# Reshaping a minibinder interface against a Streptomyces NAD-binding protein

The starting design is a helical minibinder of 69 residues that lays its first helix and the following loop against an NAD-binding protein from Streptomyces. All structures and binding outcomes described here are computational predictions rather than measurements.

Target sequence: MRPCSARWAGPRSGWGPAGDGTKTKLVLNSWLVNLVEATAETLPFAGHLGLDPASIVELLRSTPLGGPHAVHKATTMLAGNFTPAFALKHALKDAELAVQAAHSSGTRLALTEALLPRWRQTALLHAGNDLSAVYITA

Starting binder sequence: SDSDEILFNAYEQALNYDEDDDARDALRAALEEVREDPHIPGSDLRAFRRFLRAVGGDNPAVRAYLRDD

The two are predicted to dock like this:
């Protein structure tokens, strides 16, 4: 392939070609939103099965299956604290950009694509809340 | 803890894809909170610096933080 087709500049206008840092952000943003969505939907699932969601958070905290960021978000979700650290409007925009970048590069982010409709719905009322506010509609 | 939350917030702000003036100001403020917190373990600060080198690229707030630390 001739290099002229390799000048993907990323979604942001006014900047030169996308560097490795910008691509790393898109990759990690897709990981972040998938992790937050997995956390958000697991807690009410536990409740629907008759389990205590707080007990699930403790298992995530005390075993290799979880991580400190996931436990933190799960804790704030159960507390109903959606003071923004990273606003849902920004996380949603970044997830959309990651999906677009994946398609342009010849692959798909199936999990990230799947979360978008509900995250868009949540953003209608909670765009300025923390991205963990997707828990509200989970 | 407060120190964990400060660090998590800084990680998330550094991942914000937008680098307009408002996003840069928010990142600068988050980085200042990390710098001023005396309780963040050194190993956590080293990991955070490695992360910023990986994602921060040409962001002026990240470059300033990395030079001053």

Early in the helix, binder Glu5 and Phe8 rest against target His72, and Phe8 also meets target Pro68. Binder Glu12 hydrogen-bonds to target His69 and forms a salt bridge with target Lys73, while lying near the similarly charged target Asp130. Further along, binder Gln13 bonds to the backbone of target Ala85, and binder Leu15 sits against target Lys25 and Leu28. The binder's loop adds contacts through Tyr17, Asp18 and Glu19, and its third helix through Phe51 and Val55. Each step mutates the baseline, meaning the best binder so far.

## Step 1: Glu12Asp/Asn16Ala/Asp69Ser

With Glu12Asp/Asn16Ala/Asp69Ser in place, the target is predicted to be engaged better than by the starting design. The shorter Asp12 keeps its bonds to target His69 and Lys73 and adds contact with target Ala85. Ala16 stays against target Phe86 but leaves target His90 and Lys25, while position 69 remains outside the interface. Smaller side chains may let the helix seat more comfortably. This variant becomes the baseline.

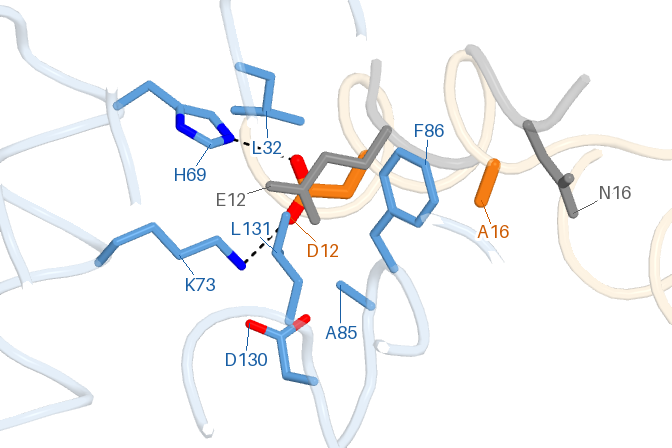
Glu12Asp/Asn16Ala, with old side chains in gray, new ones in orange, and target residues including His69, Lys73 and Phe86 in blue. Dashes in these pictures mark polar contacts in a single prediction; the text goes by what most predictions agree on, which may be fewer bonds.

## Step 2: Phe8Lys/Asp12Ser/Leu15Tyr

Much weaker binding is computed for Phe8Lys/Asp12Ser/Leu15Tyr. The variant cannot be placed reliably, so any explanation rests on the old contacts. It loses the carboxylate paired with target Lys73, trades the ring against target Pro68 and His72 for a charge, and enlarges the residue beside target Phe86. The baseline stands.

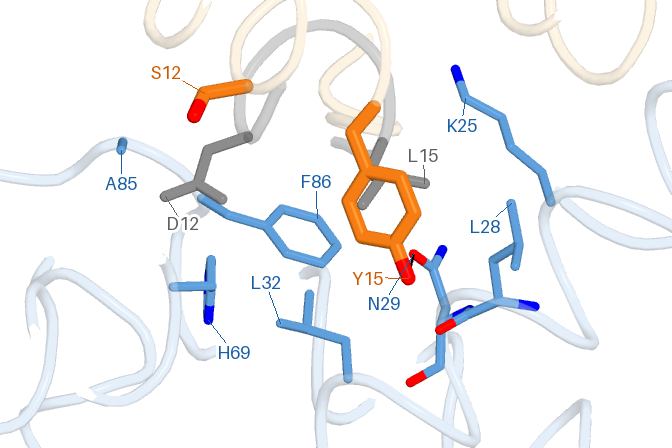
Leu15Tyr and Asp12Ser with target Asn29, His69 and Phe86.

## Step 3: Ala14Glu/Leu15Ile/Ala16Phe

Judged against the baseline, Ala14Glu/Leu15Ile/Ala16Phe confers greatly diminished predicted binding. No dependable arrangement of the complex emerges. Phenylalanine may be too large where Ala16 meets target Phe86, and isoleucine may fit differently from Leu15 against target Asn29. The mutations are dropped.

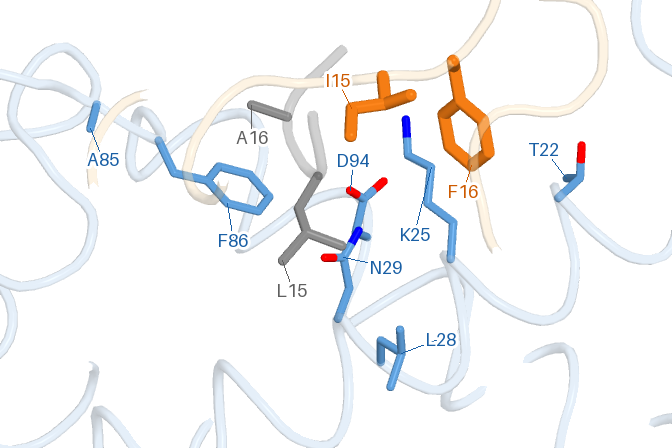
Ala16Phe and Leu15Ile, laid onto the baseline pose, with target Leu28, Asn29 and Phe86.

## Step 4: Asp12Tyr/Gln13Val/Ala14Trp

With Asp12Tyr/Gln13Val/Ala14Trp in place, modelled engagement is far worse than the baseline's, and the binder's position is uncertain. Tyrosine cannot reproduce the salt bridge to target Lys73, and tryptophan adds bulk where Ala14 only grazes target Lys25. Either could contribute, and the variant is set aside.

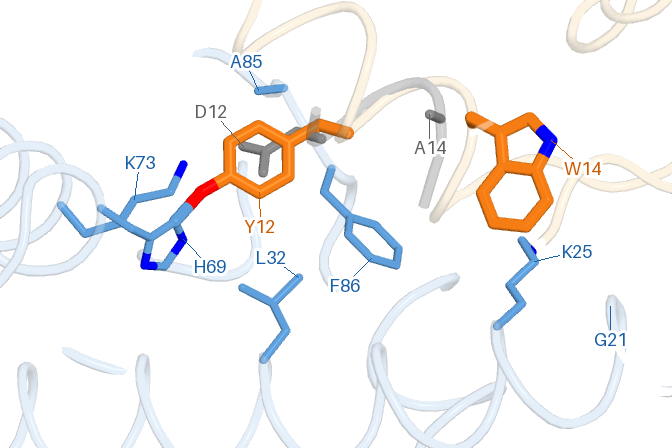
Asp12Tyr/Ala14Trp with target Lys25, His69 and Lys73.

## Step 5: Asp12Glu/Gln13Val/Tyr17Phe

Essentially unaltered binding is computed for Asp12Glu/Gln13Val/Tyr17Phe. Glu12 preserves the bonds to target His69 and Lys73, suggesting that either acid can serve, and Val13 remains marginal at target Ala85. Phe17 exchanges a backbone hydrogen bond to target Lys25 for broader packing that includes target Pro11 and Leu26. The baseline is retained.

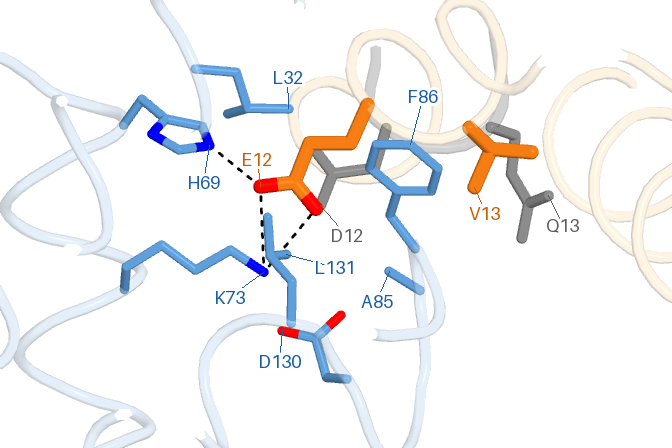
Asp12Glu/Gln13Val with target His69, Lys73 and Ala85.

## Step 6: Phe8His/Ala14Glu/Ala54Gln

Relative to the baseline, Phe8His/Ala14Glu/Ala54Gln confers diminished predicted binding and is not kept. Glu14 gains a salt bridge with target Lys25, His8 still meets target Pro68 and His72, and Gln54 stays peripheral. These contacts do not explain the decline, although the more polar histidine may suit that patch less well.

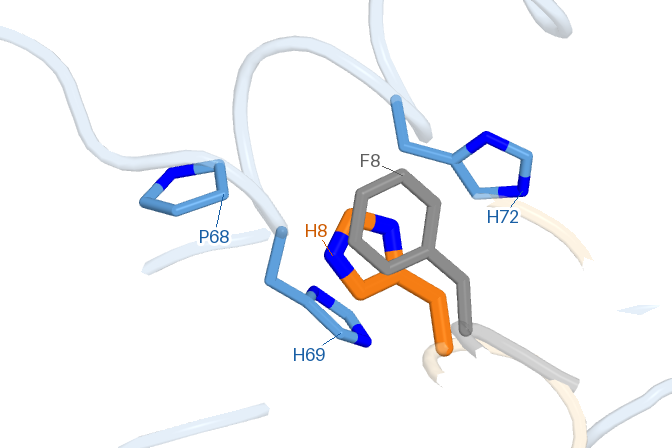
Phe8His with target Pro68, His69 and His72.

## Step 7: Asp4Gln/Phe8Met/Arg24Asn

With Asp4Gln/Phe8Met/Arg24Asn in place, the target is expected to be engaged better than by the baseline. Met8 reaches target His69 as well as Pro68 and His72, perhaps because a flexible chain follows this surface more closely than a rigid ring. Binder Gln4 just brushes target Pro68 and binder Asn24 makes no lasting contact, but their contributions cannot be excluded. All three mutations are carried forward.

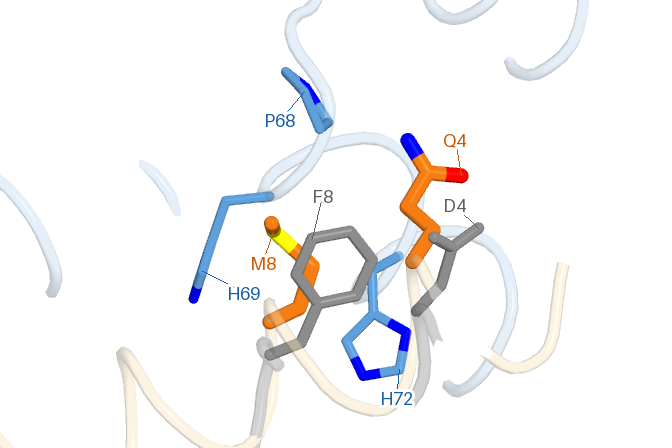
Phe8Met and Asp4Gln with target Pro68, His69 and His72.

## Step 8: Asp12Tyr/Ala14Asp/Leu15Gln

Computed binding is far weaker for Asp12Tyr/Ala14Asp/Leu15Gln, and no trustworthy pose is found. Plausible causes are the loss of the charge that pairs with target Lys73 and the replacement of leucine by a polar amide beside target Phe86. The baseline is unchanged.

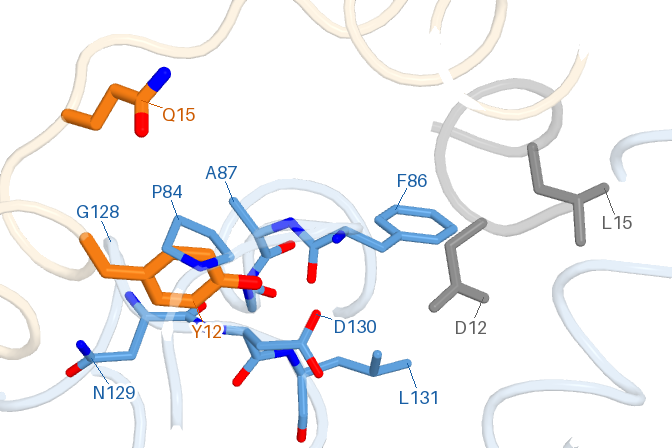
Asp12Tyr/Leu15Gln, laid onto the baseline pose, with target Pro84, Phe86 and Asp130.

## Step 9: Glu5Thr/Gln13Arg/Phe51Leu

Judged against the baseline, Glu5Thr/Gln13Arg/Phe51Leu confers improved predicted binding. Arg13 hydrogen-bonds to the backbone of target Pro84 as well as Ala85, and its long, donor-rich side chain plausibly suits the carbonyls of this loop. Thr5 keeps contact with target His72. Leu51 largely withdraws from target Leu28, which binder Leu15 now meets. The mutations share the credit and together enter the baseline.

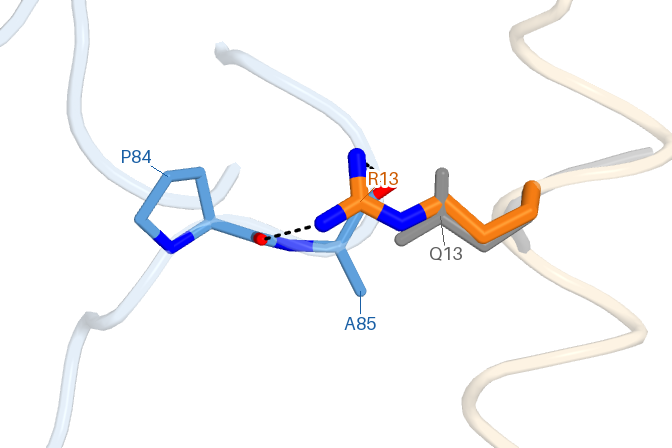
Gln13Arg with target Pro84 and Ala85.

## Step 10: Leu15Val/Glu19Ala/Asp20Ser

With Leu15Val/Glu19Ala/Asp20Ser in place, predicted engagement falls far below the baseline's. The shorter Val15 keeps target Leu28 but no longer reaches target Phe86, and Ala19 loses the salt bridge that Glu19 makes with target Arg12 in the baseline. Ser20 gives up only a faint contact with target His90, so the other losses probably matter more. None is retained.

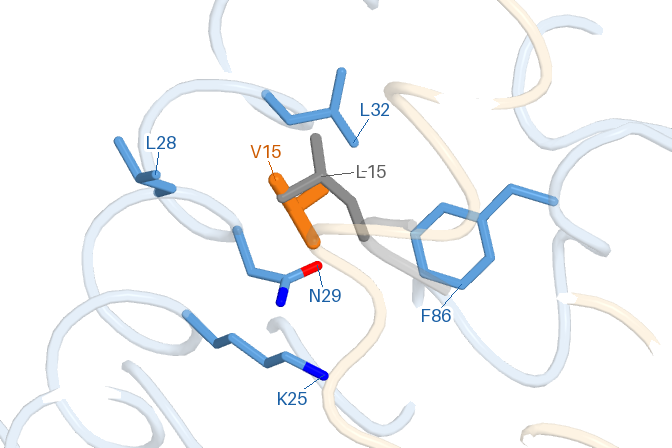
Leu15Val with target Leu28, Asn29 and Phe86.

## Step 11: Asp12Glu/Ala16Asn/Glu19Asp

Much weaker binding is computed for Asp12Glu/Ala16Asn/Glu19Asp. Glu12 keeps its polar partners and Asn16 regains target His90, but binder Leu15 parts from target Phe86. Asp19 has the same charge as glutamate yet no longer pairs with target Arg12, which suggests that reach matters here as well as charge. The baseline holds.

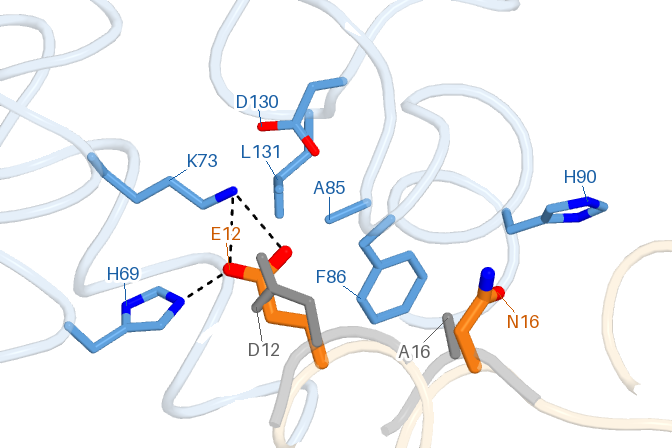
Asp12Glu/Ala16Asn with target Lys73, Phe86 and His90.

## Step 12: Asp12Val/Tyr17Asn/Glu19Asn

Compared with the baseline, Asp12Val/Tyr17Asn/Glu19Asn confers sharply diminished modelled binding. Val12 still lies against target Ala85 and Phe86 but cannot bond to target His69 or Lys73. Asn17 scarcely reaches target Lys25, and Asn19 loses target Arg12. The remaining packing apparently cannot compensate for these polar losses, and the variant is discarded.

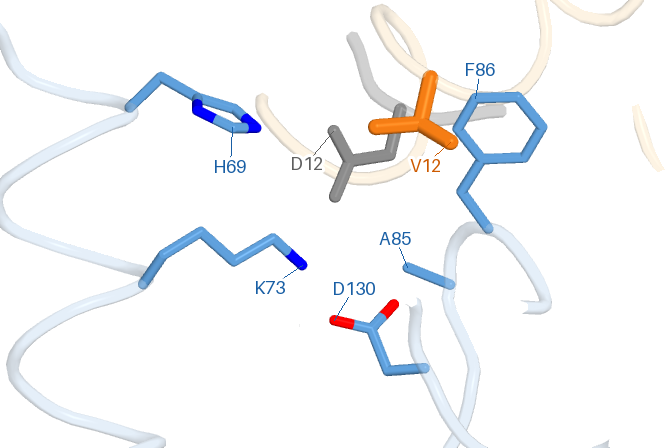
Asp12Val with target His69, Lys73, Ala85 and Phe86.

## Step 13: Arg13Leu/Ala16Pro/Ala54Met

With Arg13Leu/Ala16Pro/Ala54Met in place, the target is predicted to be engaged less well than by the baseline. Leu13 touches target Ala85, but its side chain cannot donate hydrogen bonds to that loop. Pro16 keeps target Phe86, though it may strain the end of the helix, and Met54 remains peripheral. The baseline stays despite new backbone bonds to target Lys25 and Asp94.

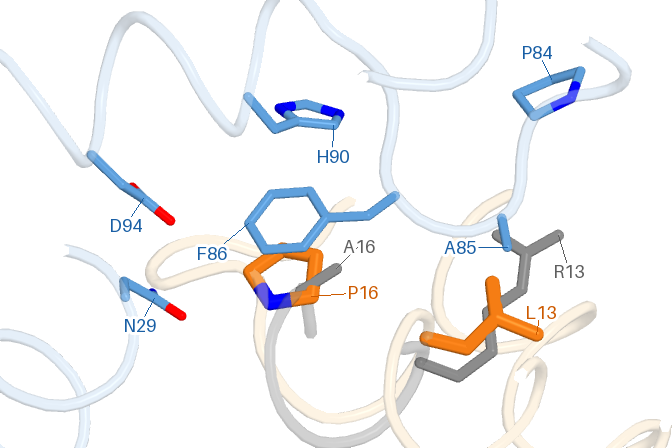
Ala16Pro and Arg13Leu with target Pro84, Ala85 and Phe86.

## Step 14: Glu19Gln/Leu51Glu/Val55Gln

Far weaker binding is computed for Glu19Gln/Leu51Glu/Val55Gln. Gln19 has glutamate's length without its charge, and the bridge to target Arg12 disappears. Glu51 brings a carboxylate against the hydrophobic target Leu28, while Gln55 replaces valine's packing at target Lys25 with glancing contacts. Each could be costly, and none is adopted.

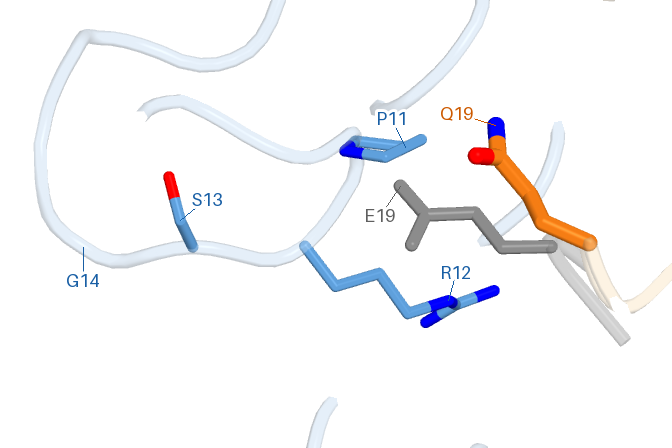
Glu19Gln with target Pro11, Arg12, Ser13 and Gly14.

## Step 15: Met8Trp/Ala16Thr/Tyr17Val

Judged against the baseline, Met8Trp/Ala16Thr/Tyr17Val confers no appreciable change in predicted binding. Trp8 covers target Pro68 and His72 but not His69, and binder Thr5 loses its contact. Thr16 still meets target Phe86, and Val17 rests on target Lys25 without the backbone bond. These positions appear to allow some variety, but the baseline is not replaced.

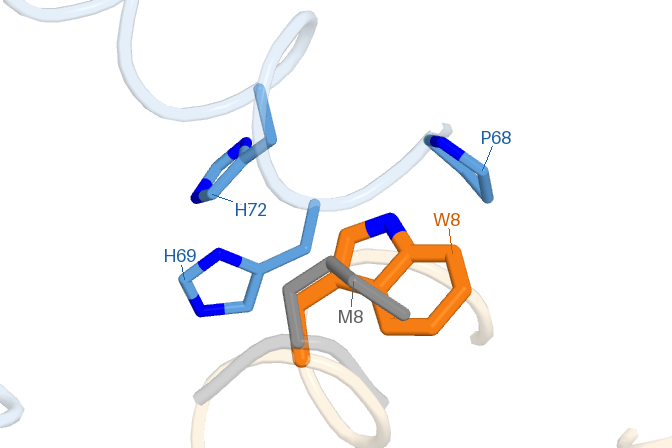
Met8Trp with target Pro68, His69 and His72.

## Step 16: Arg13Lys/Ala14Phe/Leu15Ile

With Arg13Lys/Ala14Phe/Leu15Ile in place, modelled engagement is worse than the baseline's. Lys13 preserves the backbone bonds to target Pro84 and Ala85, and Phe14 only skims target Lys25. Ile15 shifts from target Leu28 toward Leu32, and its backbone bond moves from target Asn29 to Lys25. That rearrangement may underlie the loss, and the mutations are not kept.

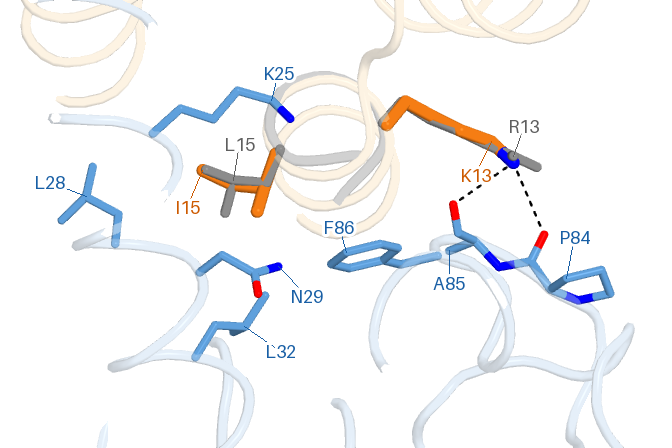
Leu15Ile and Arg13Lys with target Leu28, Asn29, Leu32 and Ala85.

## Step 17: Asp12Gln/Ala16Glu/Ala54Asn

Computed binding is much weaker for Asp12Gln/Ala16Glu/Ala54Asn. Gln12 reduces the salt bridge with target Lys73 to a hydrogen bond and loses target His69, while binder Leu15 leaves target Phe86. Glu16 gains a hydrogen bond to target His90, apparently too little to compensate, and Asn54 stays at the margin. The baseline is retained.

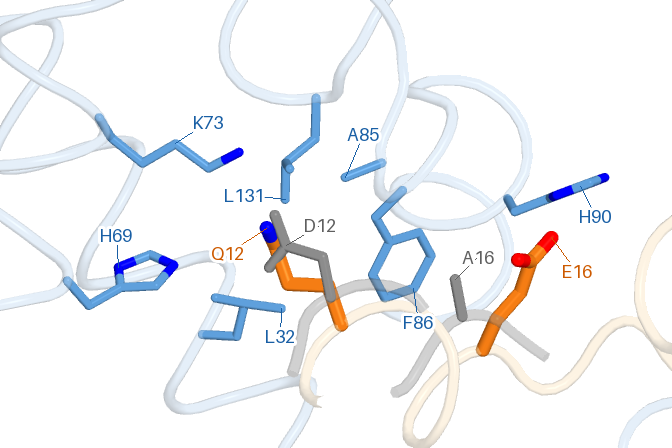
Asp12Gln/Ala16Glu with target His69, Lys73, Phe86 and His90.

## The resulting design

The best design is the one from step 9, which is predicted to bind far better than the start. It carries Asp4Gln/Glu5Thr/Phe8Met/Glu12Asp/Gln13Arg/Asn16Ala/Arg24Asn/Phe51Leu/Asp69Ser.

Final binder sequence: SDSQTILMNAYDRALAYDEDDDANDALRAALEEVREDPHIPGSDLRAFRRLLRAVGGDNPAVRAYLRDS

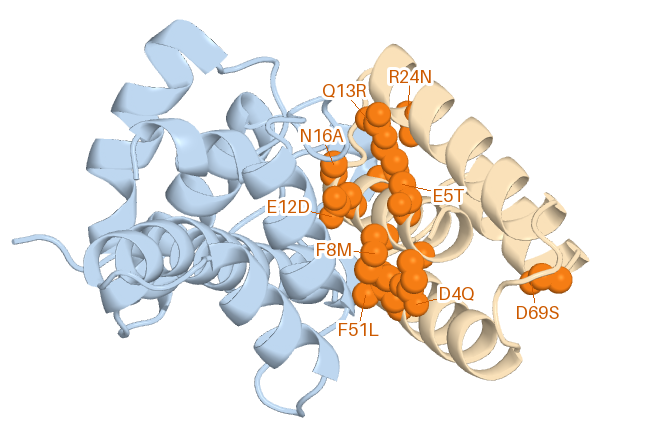
The final complex, with the target in pale blue, the binder in pale orange, and side chains that differ from the start as orange spheres.

Because the mutations always come in groups, preferences at single positions are inferences. The predictions most consistently favor an acid at binder position 12, leucine at 15 and glutamate at 19. Asp12 engages target His69 and Lys73 despite the nearby target Asp130, and glutamate can substitute in some settings. Leu15 spans target Leu28 and Phe86, while Glu19 has both the length and the charge to pair with target Arg12.

Around these anchors, the predictions favor a hydrophobic residue such as methionine at binder position 8, arginine at 13 for the backbone of target Pro84 and Ala85, and a small residue at 16 against target Phe86. Binder position 17 appears to accept tyrosine, phenylalanine or valine beside target Lys25, where binder Val55 also rests. They disfavor removing the charge at 12, replacing Leu15, and shortening or neutralizing Glu19. Bulky or acidic residues at 14 and polar residues at 51 and 55 also occur only in variants with weaker predicted binding.